The target is ribosome-recycling factor from an unclassified Spiroplasma.

Target sequence: MNMQEIIEIKKIEMADVIEMFEDHLTKFRTGRASGIILNSVVVDYYGTPTPIKHLASITSPEAQQLVVTPYDRSLVAPVAAAINKSNLGVTVSNEGGLVRVKVPALTTETRQQIVKEIKKDTENYRVKIRNLRRDANSEIKAAGQNEDWERDVMEIVDKLTKEFIESIDKISAEKEKEVMSI

Starting minibinder sequence: SAEVNRVFNAAMDGYRAVARANPGNDYESKHARRQALKAAIAEIFGTLDLNDAESREVVRRIHEIVEEFQ

Backbone model:
């Protein structure tokens, strides 16, 4: 077993855990309105139910607002109606060429519950990193070289583990701040 | 050596094919590229008997290619 192979494989595996964690965190609603909340909304476009994200530009000019600007102005009223029927808890306004969507702020209780879930999920991802360290240590011992070599490689893996754990903690703290800020 | 280059180039051509097919910045594209990279590394080190200096040079060459797709 080659030292460089062990180190490079574990770097790649730990990086994958980081990006899996970042992707996982996108499912948590933050305080800022995002076009994602409209993903389920469809409009009849020439007889075909079509997601509004394909028919309109969706922007967020303020934390609790979305602006939906259909590429075809004739779709403004149907888009407003479809969003209004969607039971998303939003307030919809047709503004002569665009649809303005006011998204209610998260309650303090909801924000606290989201943060609790983030903390729980963060620990699961820390465990994934620590399991990769454990796997690497087993591979190092199975290579069966000498005690000095094993110590040197294990120190490198421990440093990697610390760096990736710190990265998880930073990503988690930034997400918690986003959820609590708006 | 010629054998090192042959094995290296064959394995990294496999990586390049996947990286070109999966150029996105979404998790699924990055994951596909990382899985292909792990496979290329395993092929190189599984086929060649490299000393420490050769291993560091192989890793350096791998990183150069990976940077082409970032």

All structures and outcomes described here are computational predictions, and none has been confirmed by experiment.

## Round 1: F45I

F45I is expected to reduce affinity sharply, and the starting design remains the incumbent. Phe45, in the binder's second helix, rests against target residues Asn2, Gln4 and Glu5, whereas the isoleucine variant cannot be placed reliably on the target. Isoleucine is also hydrophobic, so the difficulty may lie in its shape, which branches close to the backbone.

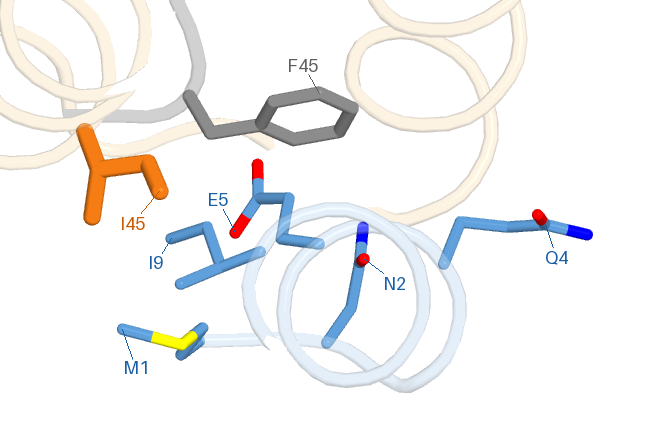
F45I near target Asn2, Gln4 and Glu5, with the old side chain in gray, the new one in orange and target residues in blue. Each close-up shows one of several predicted models, with close polar atoms joined by dashes; a bond that most other predictions lack is treated as absent in the text.

## Round 2: F45K

F45K ranks far lower than the incumbent and is discarded. A flexible, charged side chain replaces the ring that covers target Asn2, Gln4 and Glu5, and no dependable binding mode emerges. Lysine could in principle pair with the glutamate, but this site appears to prefer nonpolar packing.

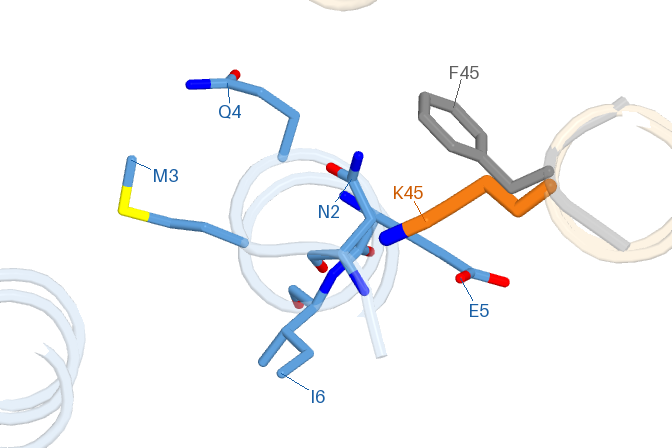
F45K, superimposed on the incumbent's pose, beside target Asn2, Gln4 and Glu5.

## Round 3: N51S

N51S comes out ahead in the prediction and is carried forward. Neither asparagine nor serine makes a persistent target contact from this binder loop position, so the contacts do not explain the gain.

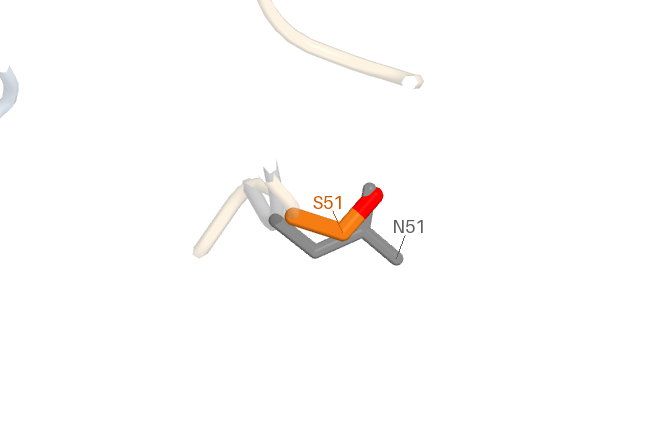
N51S, with no target residue near enough to be drawn.

## Round 4: Y27F and I41V

Together, Y27F and I41V are predicted to be tolerated, with too little difference to displace the incumbent. In helix 2, binder Phe27 still lies against target Glu19, Met20 and Asp23 but lacks the tyrosine's hydrogen bond and packing with Asp16. Binder Val41 meets target Ile9 as Ile41 does. The retained packing may be enough to make the tyrosine hydroxyl dispensable.

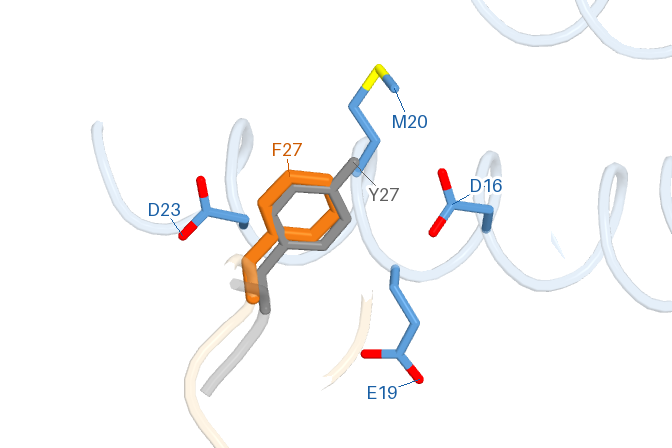
Y27F with target Asp16, Glu19, Met20 and Asp23.

## Round 5: Y27R and V59N

The combination of Y27R and V59N is predicted to be severely damaging and is dropped. In the incumbent, Tyr27 contacts target Asp16, Glu19, Met20 and Asp23, and Val59 in helix 3 leans on target Glu8. The variant has no trustworthy docked structure. Both mutations put more polar groups at packing positions, and this round cannot separate their effects.

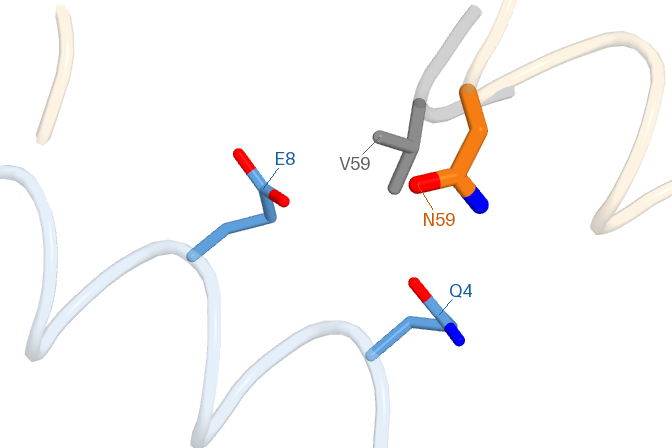
V59N, overlaid on the incumbent's pose, near target Gln4 and Glu8.

## Round 6: K38R and L50V

With K38R and L50V, the design falls far behind in the prediction, so the incumbent stands. Binder Lys38 in helix 2 runs along target Ile9 and Ile12 and forms a salt bridge with Glu13, while binder Leu50, in a loop, only grazes target Asn2. The variant's placement is uncertain. Arginine keeps the charge, but its broader tip may fit poorly, or valine may disturb the loop.

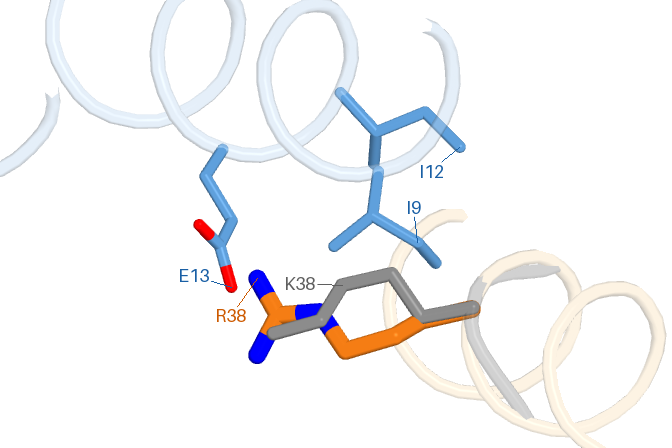
K38R, superimposed on the incumbent's pose, with target Ile9, Ile12 and Glu13.

## Round 7: V4E and L37F

V4E with L37F is expected to enhance affinity, and both mutations enter the incumbent. Binder position 4, in helix 1, has no lasting target contact before or after. In helix 2, Phe37 takes over the contact that Leu37 makes with target Ile12. A larger ring may cover that hydrophobic side chain more fully, although the gain belongs to the pair.

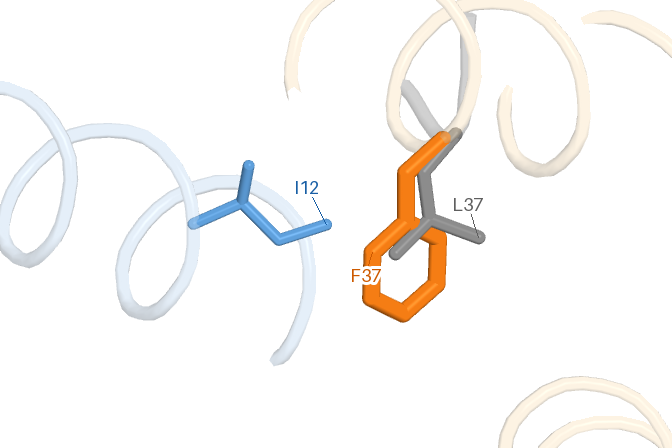
L37F beside target Ile12.

## Round 8: F45H and L50W

Pairing F45H with L50W is expected to hurt greatly, and neither is kept. The incumbent's Phe45 sits against target Asn2 and Glu5, and its Leu50 brushes Asn2, but the variant yields no convincing complex. A more polar ring at 45 would be consistent with the earlier sensitivity there, though a bulky tryptophan in the loop could also contribute.

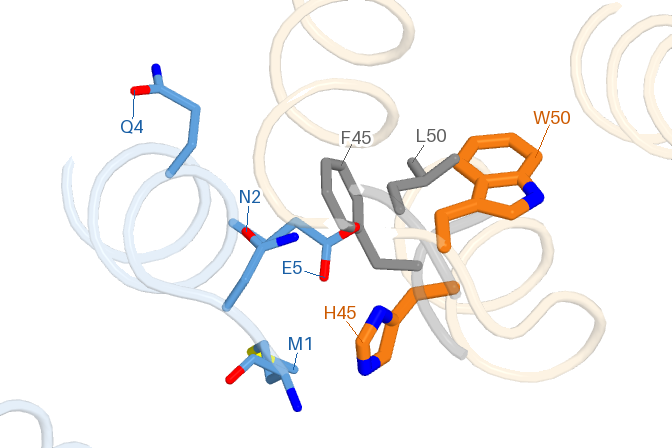
F45H and L50W near target Met1, Asn2, Gln4 and Glu5.

## Round 9: H31W and D52F

The variant carrying H31W and D52F ranks much lower and is set aside. Binder His31 in helix 2 hydrogen-bonds to target Asp16, whereas binder Asp52 in helix 3 has no stable partner on the target. The variant cannot be docked with confidence. Tryptophan may be unable to reproduce the histidine's bonding geometry, but an effect of Phe52 is not excluded.

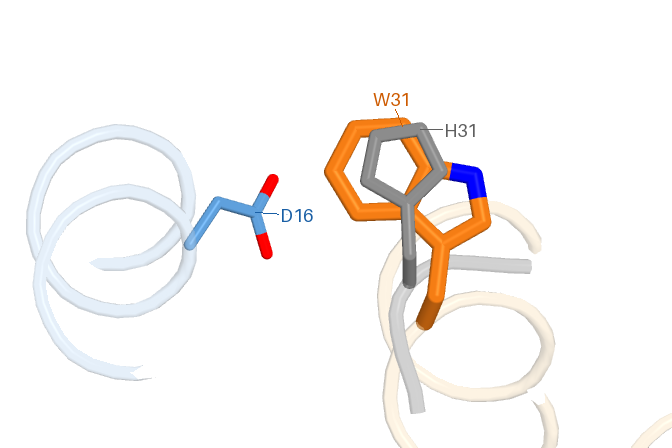
H31W next to target Asp16.

## Round 10: H31N and R56I

A large loss of affinity is predicted for H31N with R56I, leaving the incumbent in place. In binder helix 3, Ile56 preserves the packing of Arg56 against target Gln4. Binder Asn31, however, scarcely reaches target Asp16, which loses its hydrogen bonds from both binder positions 31 and 27. New packing between binder His63 and target Glu8 does not compensate. Together with round 9, this suggests that His31 matters, although it is never mutated alone.

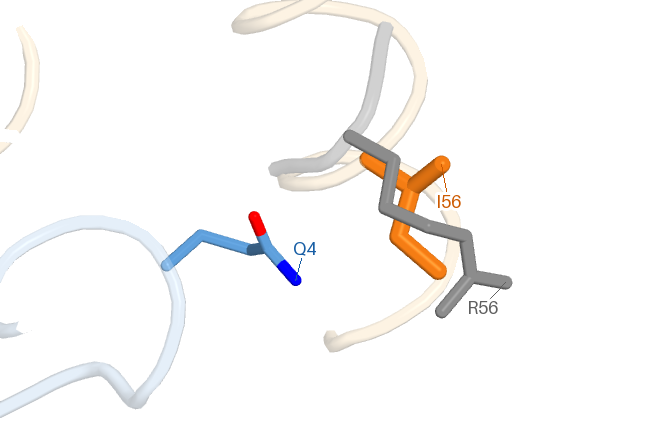
R56I next to target Gln4.

## Round 11: Y27R

On its own, Y27R comes out far behind in the prediction and is not retained. Binder Tyr27 hydrogen-bonds to target Asp16 and covers Glu19, Met20 and Asp23. Arg27 holds no consistent contact, and the binder adopts a different pose. Despite its acidity, this patch seems to favor an aromatic ring over a positive charge, which could also account for round 5.

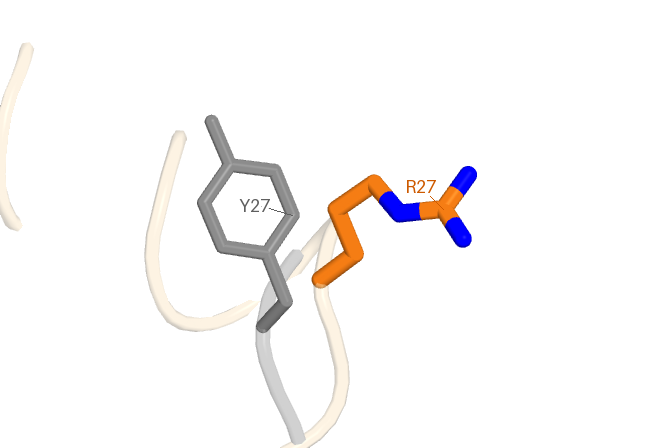
Y27R, with the incumbent binder overlaid on the new pose and no target residue close enough to show.

## Round 12: N5D and A42R

N5D and A42R are jointly predicted to be advantageous, giving a new incumbent. Binder position 5, in helix 1, makes no steady contact in either form. In helix 2, Ala42 hardly meets target Glu5, whereas Arg42 reaches target Ile9 and forms a salt bridge with Glu13. Binder Tyr27 also regains packing against target Asp16. Arginine's length and charge plausibly suit this mixed hydrophobic and acidic surface, but its contribution is not isolated.

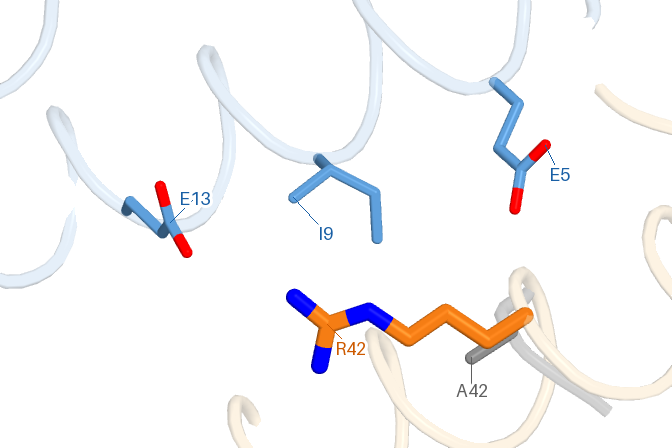
A42R with target Glu5, Ile9 and Glu13.

## Round 13: R34L and F37W

R34L combined with F37W ranks higher, and both mutations are carried forward. Binder Arg34 in helix 2 forms salt bridges with target Asp16 and Glu19. Leu34 gives up both while still lying against target Ile12, Ala15 and Asp16. Binder Trp37 stays on target Ile12, and binder Tyr27 loses its packing with target Asp16. Better nonpolar coverage around Ile12 may outweigh the salt bridges, which often contribute little when exposed to water. Neither mutation can be credited alone.

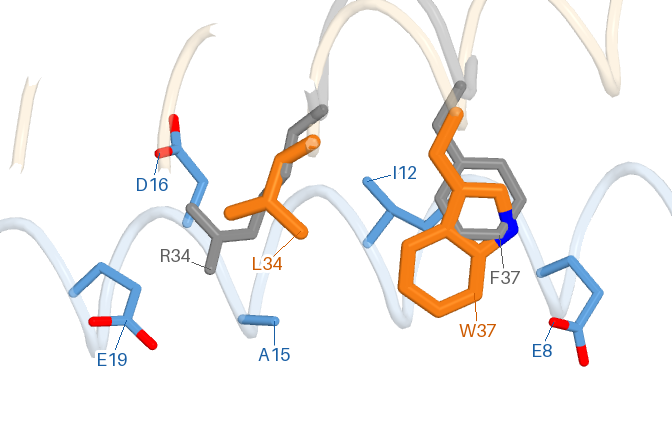
R34L and F37W with target Ile12, Ala15, Asp16 and Glu19.

## Round 14: F45L

F45L is expected to leave affinity about the same, so the incumbent keeps phenylalanine. Binder Leu45 maintains contact with target Gln4 and Glu5 but not Asn2. An aromatic ring thus appears unnecessary here. The contrast with isoleucine points to side-chain shape, with the caveat that the two are tested in different backgrounds.

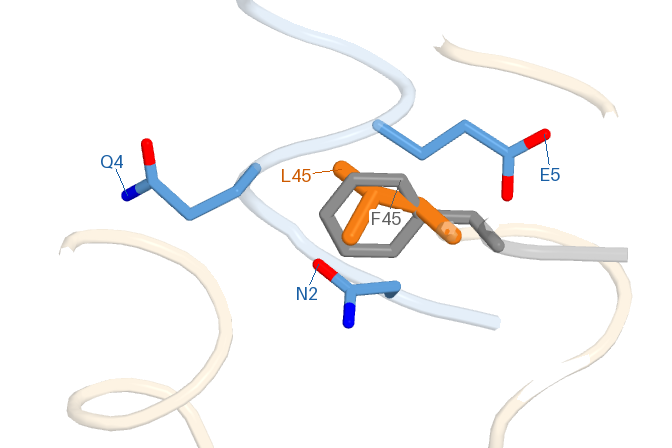
F45L near target Asn2, Gln4 and Glu5.

## Round 15: Y27F and L50I

Y27F with L50I ranks about level with the incumbent and is not adopted. Binder Phe27 again keeps the packing with target Glu19, Met20 and Asp23 without the hydrogen bond to Asp16. Binder Ile50 gains a backbone hydrogen bond to target Asn2, while binder Ile41 loses contact with target Glu5. As in round 4, the ring at 27 seems to matter more than its hydroxyl.

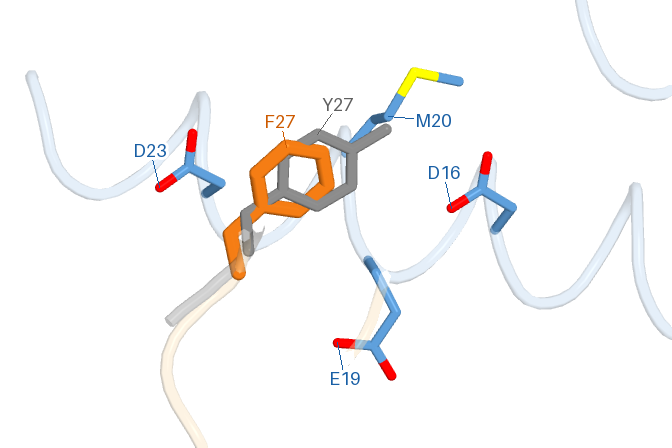
Y27F beside target Asp16, Glu19, Met20 and Asp23.

## The resulting design

The best design is the incumbent from round 13, which carries V4E, N5D, R34L, L37W, A42R and N51S. It ranks far higher than the starting design, and its interface is predicted with confidence.

Final sequence: SAEEDRVFNAAMDGYRAVARANPGNDYESKHARLQAWKAAIREIFGTLDLSDAESREVVRRIHEIVEEFQ

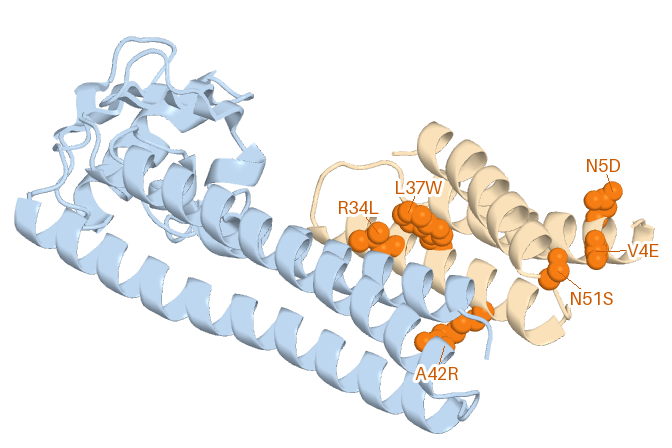
The final complex, with the target in pale blue, the binder in pale orange and side chains that differ from the start as orange spheres.

## What the predictions favor

The predictions favor a binder that covers the nonpolar parts of an acidic target helix, mainly through binder helix 2. This calls for an aromatic ring at 27 over target Met20, leucine at 34 with tryptophan at 37 around target Ile12, and isoleucine or valine at 41 against target Ile9. Phenylalanine or leucine suits binder position 45, beside target Gln4 and Glu5.

Polar contacts flank this packing. Binder Lys30, His31 and Lys38 pair with target Glu19, Asp16 and Glu13, respectively, and binder Ser55 and His63 hydrogen-bond to target Asn2 and Glu8. Binder Arg42 rests on target Ile9, although its salt bridge does not persist in the final model.

The clearest choices to avoid are arginine at binder position 27 and lysine or isoleucine at 45. Replacing binder His31 or Lys38 also looks risky, on the evidence of paired mutations only. Across this acidic surface, the predictions favor well-fitted packing over positive charge introduced at its expense.